# Side-chain requirements of a minibinder against FK506-binding protein 1

FK506-binding protein 1 is a prolyl isomerase of the family that binds the drug FK506. The site examined here was a pocket lined with aromatic residues, bordered by loops and several basic side chains.

Target sequence: MGVEITIIKEGKGNIPPVGSNVTVHHAGTLTNGTVFDSSRKRGQPFNFKLGAGQVIKGWDEGVAKMKVGETSKLTISPDFGYGARGAGGVIPPNATLVFEVELITFK

Starting sequence of the 89-residue minibinder: EVFEEEAEFSKANLERLAKKLGLSDEEAEKVWNRLQELYKNYKGKAVSFRIKAYQKGEYKQIKAIIRFDDGTEEQFVVYPDGEIFIYPR

A model of the two together, with the target as the first chain:
């Protein structure tokens, strides 16, 4: 269990080092198809420091394996997501999360 | 051209921010109801629950920012139609 990565579009760039600031576009769904997040709906890419625990564990581990320009599906087990607790009634307990993530750049 | 304002979570503050965003009464009620549901999930667990209005042009949102005693945060976004998303934190 953890994060399963399925490449949708291969990237040609470098893999971001741990500690870099990465920029992505993403959408997240539950396994029943319910959308719970979309950076494109906000009209803004999402930025975070890779490997710093600023995002759920499945993101820190999954994005660290992606190349710039890559779009991948990250299937994240509950213990690498929001666990048995879930989040705010938006993510139910023990939810598997599916993200489509496009790694735009890092710096 | 960008409006941003953050406040403690309360009905009065939500109503004030909703008016500044130009939300209809129906939109403000949908946002309020969703934020109340969210608040109930964190009551007794979080050390703060704040709301932040954001507008750029016709794009409007209210972010909920929940902080915990270990310094971590969870952030949600509520749209005028009452839809709610969570940041991947």
């Amino acid at each position: 269990m953890g994060v399963e990565i399925t490449i949708i579009k291969e990237g040609k760039g470098n893999i971001p080092p741990v500690g870099s600031n990465v920029t992505v576009h993403h959408a997240g769904t539950l396994t029943n198809g319910t959308v719970f997040d979309s950076s494109r709906k906000r009209g803004q890419p999402f930025n975070f420091k890779l490997g710093a625990g600023q995002v759920i564990k499945g993101w820190d581990e999954g994005v660290a394996k992606m190349k710039v320009g890559e779009t991948s599906k990250l299937t994240i087990s509950p213990d690498f997501g929001y666990g048995a607790r879930g989040a705010g009634g938006v993510i139910p307990p023990n939810a598997t999360l599916v993200f489509e993530v496009e790694l735009i750049t890092f710096k | 051209e960008v409006f941003e304002e953050e406040a403690e979570f309360s009905k009065a503050n939500l109503e004030r921010l909703a008016k500044k965003l130009g939300l209809s009464d129906e939109e403000a009620e949908k946002v309020w109801n969703r934020l109340q549901e969210l608040y109930k999930n964190y009551k007794g667990k979080a050390v703060s629950f704040r709301i932040k209005a954001y507008q750029k042009g016709e794009y409007k949102q209210i972010k909920a920012i929940i902080r915990f005693d270990d310094g971590t945060e969870e952030q949600f976004v509520v749209y005028p139609d009452g839809e709610i998303f969570i940041y991947p934190r």

Each round made one mutation in the working design, the best variant up to that point. All structures and effects on binding were computed, so they are plausible estimates rather than measurements.

## 1. Position 42

The mutation of Y to N at position 42, in the binder's second helix, lowered predicted affinity. The tyrosine had rested against target G88 and hydrogen-bonded to its backbone. The variant could not be placed reliably, perhaps because asparagine was too short to reach that loop.

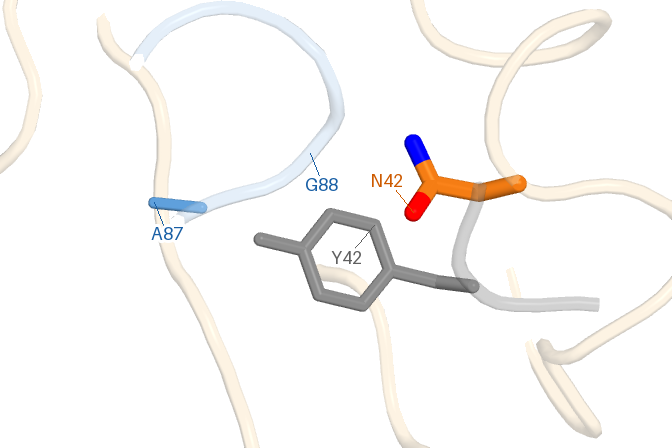
Y to N at position 42, with the old side chain in gray, the new one in orange and target A87 and G88 in blue. Here and below, any dashes link polar atoms that lie close in one sampled model; the text goes by what most predictions agree on, which may be fewer bonds.

## 2. Position 85

Changing F to Q at position 85, in the fifth strand, had a negative predicted effect. The ring had lain across target V35, F36, D37, S38 and K41. Flexible, polar glutamine probably covered this surface poorly, although its own contacts remained uncertain.

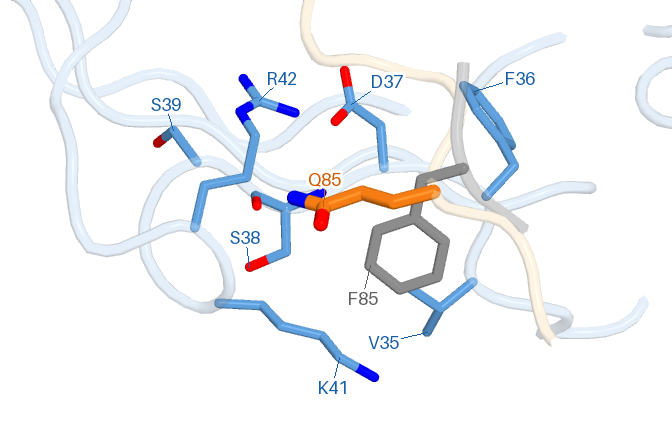
F to Q at position 85, overlaid on the earlier pose beside target V35, F36, D37, S38 and K41.

## 3. Position 88

Predicted affinity was lower with P to S at position 88, in the binder's C-terminal loop. Proline had sat among target H26, F46, W59 and F99, with a backbone hydrogen bond to I56. Serine gave no dependable complex and presumably offered this aromatic pocket too little nonpolar surface.

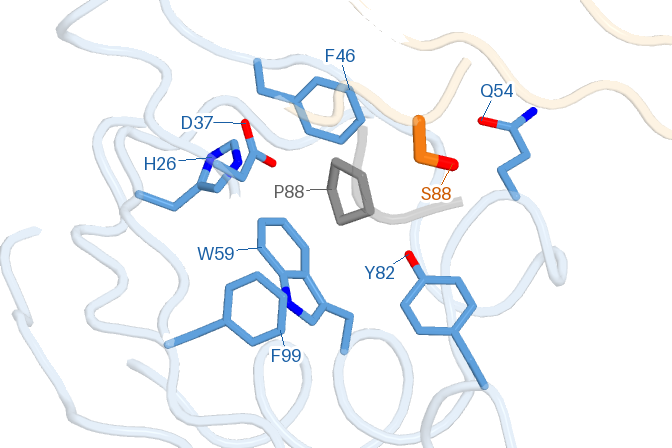
P to S at position 88, overlaid on the earlier pose among target H26, F46, W59 and F99.

## 4. Position 87

For Y to A at position 87, in the same loop, the predicted effect was negative. Tyrosine had contacted target R42 and F46 while its backbone hydrogen-bonded to target Y82. Alanine could in principle keep that bond, so the missing ring was the likelier reason for the variant's uncertain placement.

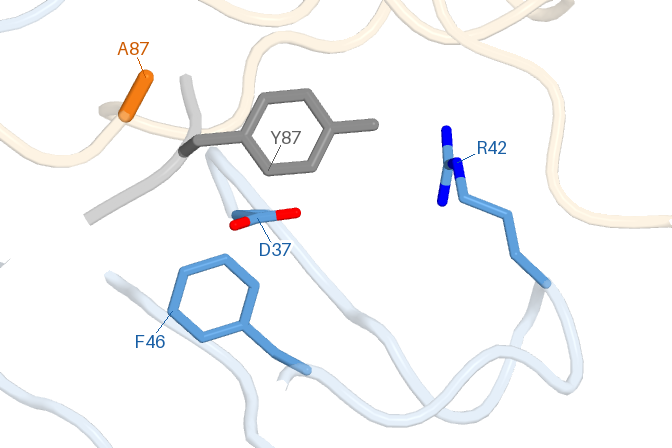
Y to A at position 87, near target D37, R42 and F46.

## 5. Position 76

In the fourth strand, F to V at position 76 gave lower predicted affinity. Phenylalanine had covered target A87, G88 and V90. Valine was probably too small to span this nonpolar patch, and no clear binding arrangement emerged.

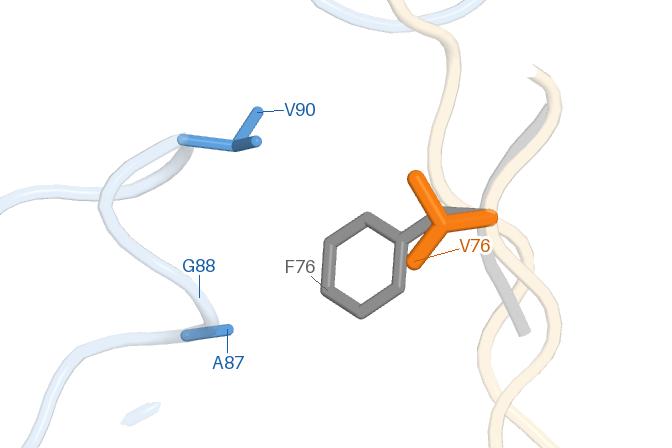
F to V at position 76, overlaid on the earlier pose beside target A87, G88 and V90.

## 6. Position 86

The predicted effect of I to M at position 86, in the fifth strand, was negative. Isoleucine had nestled among target F36, Y82, V90 and I91, with its backbone hydrogen-bonded to that of F36. Methionine left the complex poorly defined, suggesting that hydrophobicity alone was insufficient.

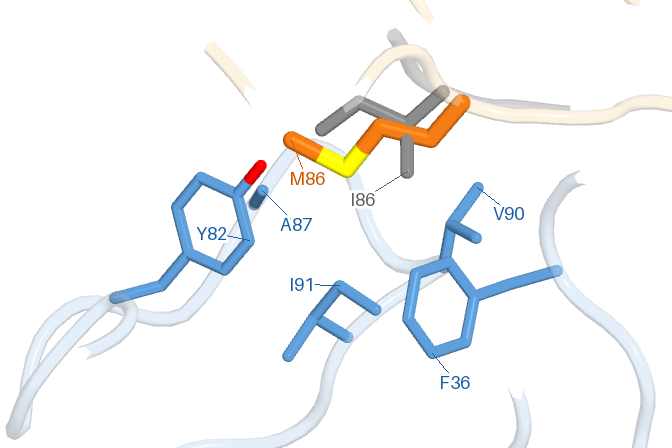
I to M at position 86, among target F36, Y82, V90 and I91.

## 7. Position 86

Mutating I to F at position 86 lowered predicted affinity. The ring could not be placed with confidence where isoleucine had met target F36, Y82, V90 and I91. Together with the previous round, this suggested a preference for a compact, branched hydrocarbon.

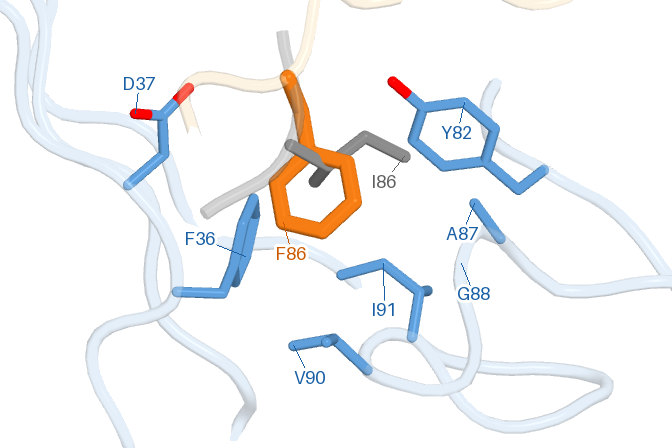
I to F at position 86, near target F36, Y82, V90 and I91.

## 8. Position 89

At the C terminus, R to M at position 89 had a positive predicted effect, and the variant became the working design. Arginine had touched target F46 and hydrogen-bonded to the backbone of target Q54. Methionine kept only the existing backbone hydrogen bond to target Y82, so the contacts did not explain the gain. Removing a positive charge near a site with basic residues may have helped.

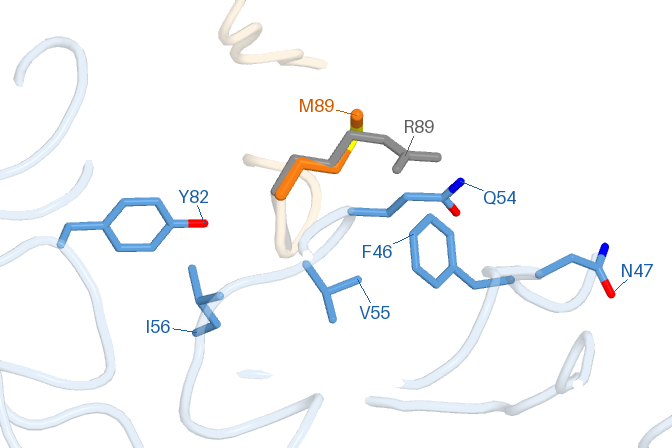
R to M at position 89, near target F46, Q54 and Y82.

## 9. Position 85

With F to I at position 85, predicted affinity was far lower than for the new working design. The ring's contacts along target V35 to S38 and with K41 gave way to an unresolved interface. Isoleucine, though hydrophobic and suited to strands, presumably lacked the broad, flat face needed here.

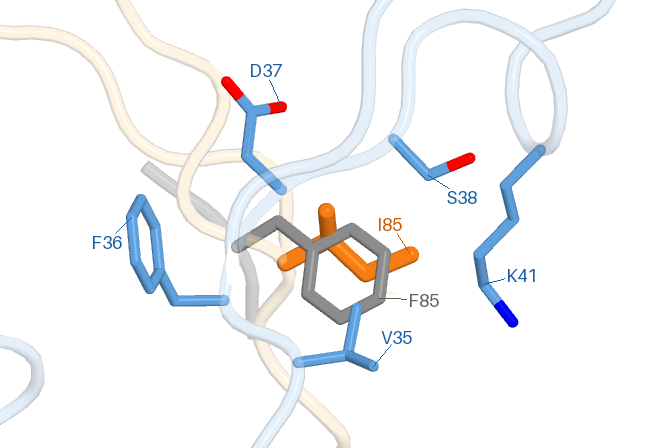
F to I at position 85, overlaid on the earlier pose beside target V35 to S38 and K41.

## 10. Position 83

The mutation of E to Q at position 83, in the fifth strand, had a strongly negative predicted effect. Glutamate had formed a salt bridge with target K41, whereas the variant had no reliable placement. Because glutamine is similar in size but neutral, the lost charge was the likely cause.

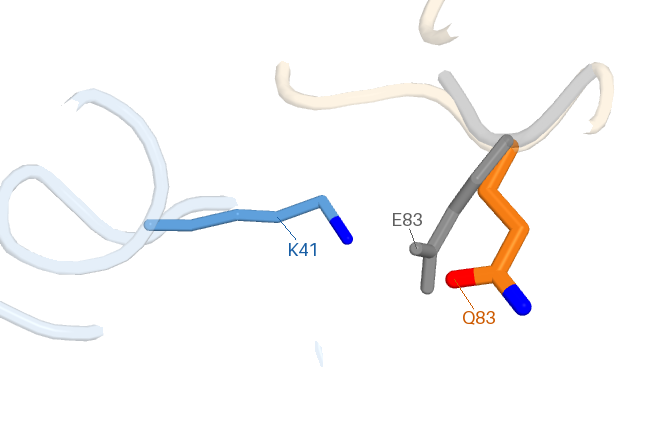
E to Q at position 83, overlaid on the earlier pose beside target K41.

## 11. Position 79

Changing Y to D at position 79, in the fourth strand, made predicted affinity much lower. Tyrosine had leaned on target K41. Aspartate might have paired with that lysine, but no convincing complex formed in the prediction, suggesting that a short acid could not replace the ring's packing.

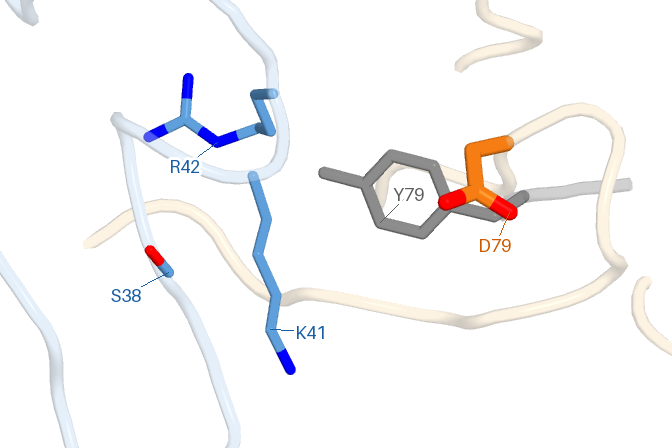
Y to D at position 79, near target S38, K41 and R42.

## 12. Position 88

For P to Y at position 88, the predicted effect was strongly negative. Proline had fitted against target H26, F46, W59 and F99, while tyrosine's position was indeterminate. With serine also disfavored, the pocket appeared to prefer a small, rigid, nonpolar ring.

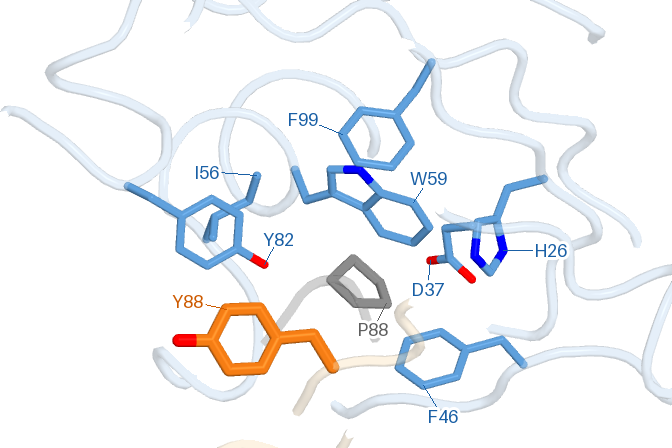
P to Y at position 88, overlaid on the earlier pose among target H26, F46, W59 and F99.

## 13. Position 59

In the third strand, Y to N at position 59 gave far higher predicted affinity and joined M89 in the working design. Tyrosine had only grazed target K41 and R42, whereas asparagine hydrogen-bonded to the backbone of both. Binder Q61 also gained a hydrogen bond to the backbone of target R42, and binder V77 came to rest against that arginine. The smaller side chain probably let the sheet settle closer.

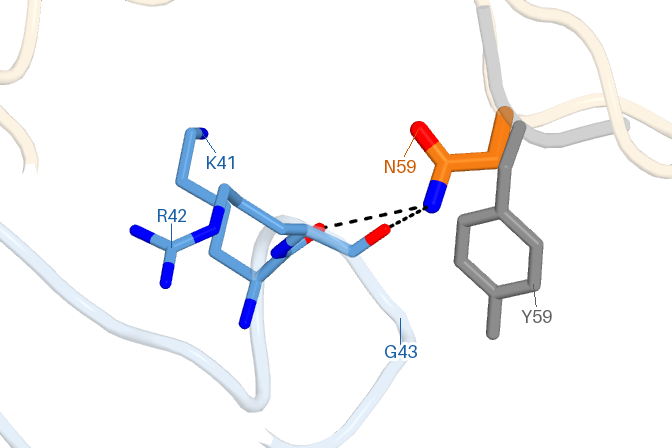
Y to N at position 59, beside target K41, R42 and G43.

## 14. Position 54

The mutation of Y to E at position 54, in the second strand, had a large negative predicted effect. Tyrosine had lightly brushed target R42 and Q44, and glutamate found no consistent partner. Binder F85 gained contact with target S38, but binder N59 and Q61 lost their hydrogen bonds to the backbone of target R42, so the damage may have been indirect.

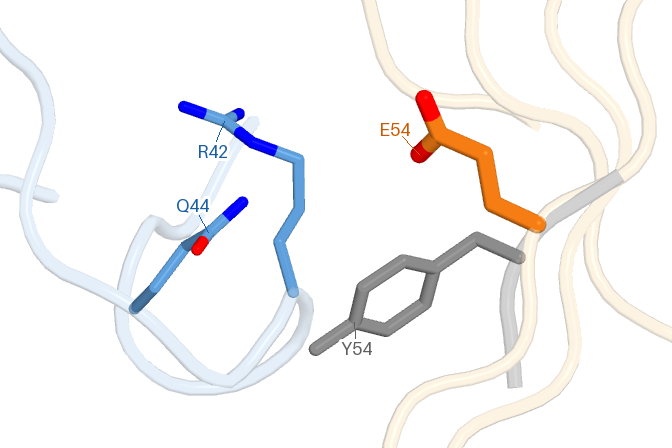
Y to E at position 54, near target R42 and Q44.

## 15. Position 86

After I to T at position 86, predicted affinity was far lower. Threonine retained the backbone bond to target F36 and contact with V90 and I91, but no longer packed against F36 or Y82. Binder Y87 lost a hydrogen bond to target R42, while binder F85 gained contact with target S38. Branching without isoleucine's nonpolar bulk seemed inadequate.

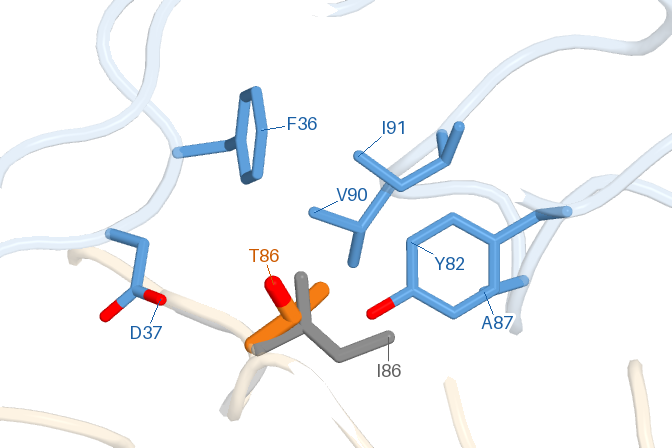
I to T at position 86, among target F36, Y82, V90 and I91.

## 16. Position 54

Mutating Y to T at position 54 had a strongly negative predicted effect. The slight contacts with target R42 and Q44 had no lasting replacement, and binder Y87 lost its hydrogen bond to R42. Both mutations here thus disturbed other bonds to that arginine, hinting that the tyrosine helped position it.

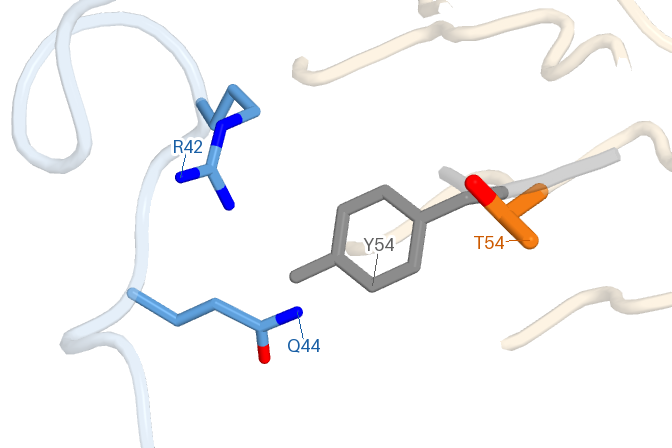
Y to T at position 54, near target R42 and Q44.

## 17. Position 76

With F to M at position 76, predicted affinity was much lower. The ring had lain over target A87, G88 and V90, and without it the binder's orientation was uncertain. As with valine, an aliphatic side chain seemed a poor substitute for a flat ring against this loop.

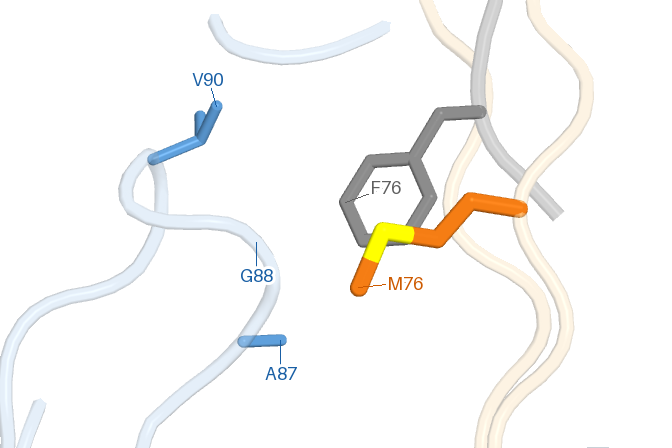
F to M at position 76, beside target A87, G88 and V90.

## 18. Position 85

The predicted effect of F to E at position 85 was negative. Glutamate kept contact with target F36 and D37, adding a hydrogen bond to the S38 backbone and a salt bridge with R42, while binder Y54 packed against target Q44. However, contact with target V35 and K41 was lost, and the new charge lay close to acidic D37. These costs probably outweighed the new bonds.

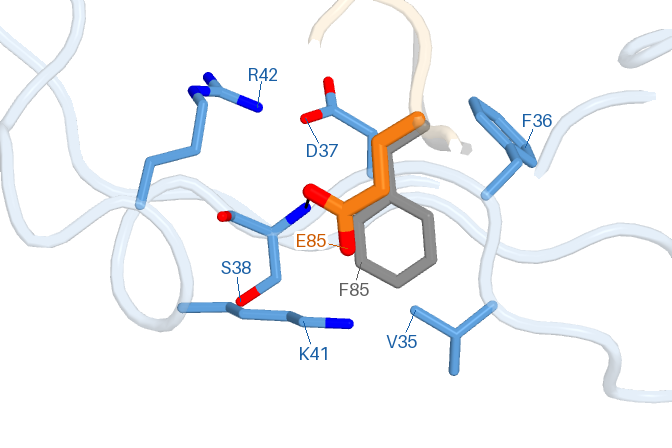
F to E at position 85, near target V35 to S38, K41 and R42.

## The resulting design and the target's preferences

The best design came from round 13 and carried R to M at position 89 and Y to N at position 59. Its predicted affinity was far higher than that of the starting design, and its interface was modelled with confidence.

Final sequence: EVFEEEAEFSKANLERLAKKLGLSDEEAEKVWNRLQELYKNYKGKAVSFRIKAYQKGENKQIKAIIRFDDGTEEQFVVYPDGEIFIYPM

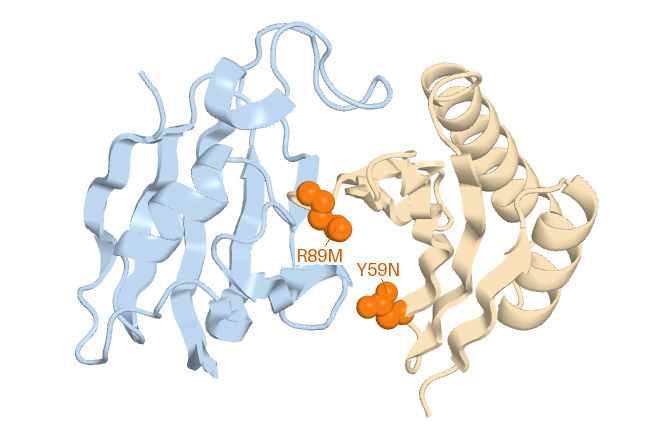
The final complex, with the target in pale blue, the binder in pale orange and the mutated side chains N59 and M89 as orange spheres.

The predictions favored a closely fitted nonpolar core, with binder P88 in the aromatic pocket and binder I86 against target F36, Y82, V90 and I91. Around it they favored aromatic rings at binder positions 76, 79, 85 and 87, and tyrosine at position 42 to reach the backbone of target G88.

At the basic rim formed by target K41 and R42, they favored a negative charge at binder position 83, a small hydrogen-bonding amide at 59 and tyrosine at 54, despite its slight direct contact. At the binder's C terminus, methionine was preferred to arginine. The changes to avoid, according to the predictions, were reshaping the core residues, replacing those rings with aliphatic or polar groups, neutralizing binder E83 and placing an acid beside target D37.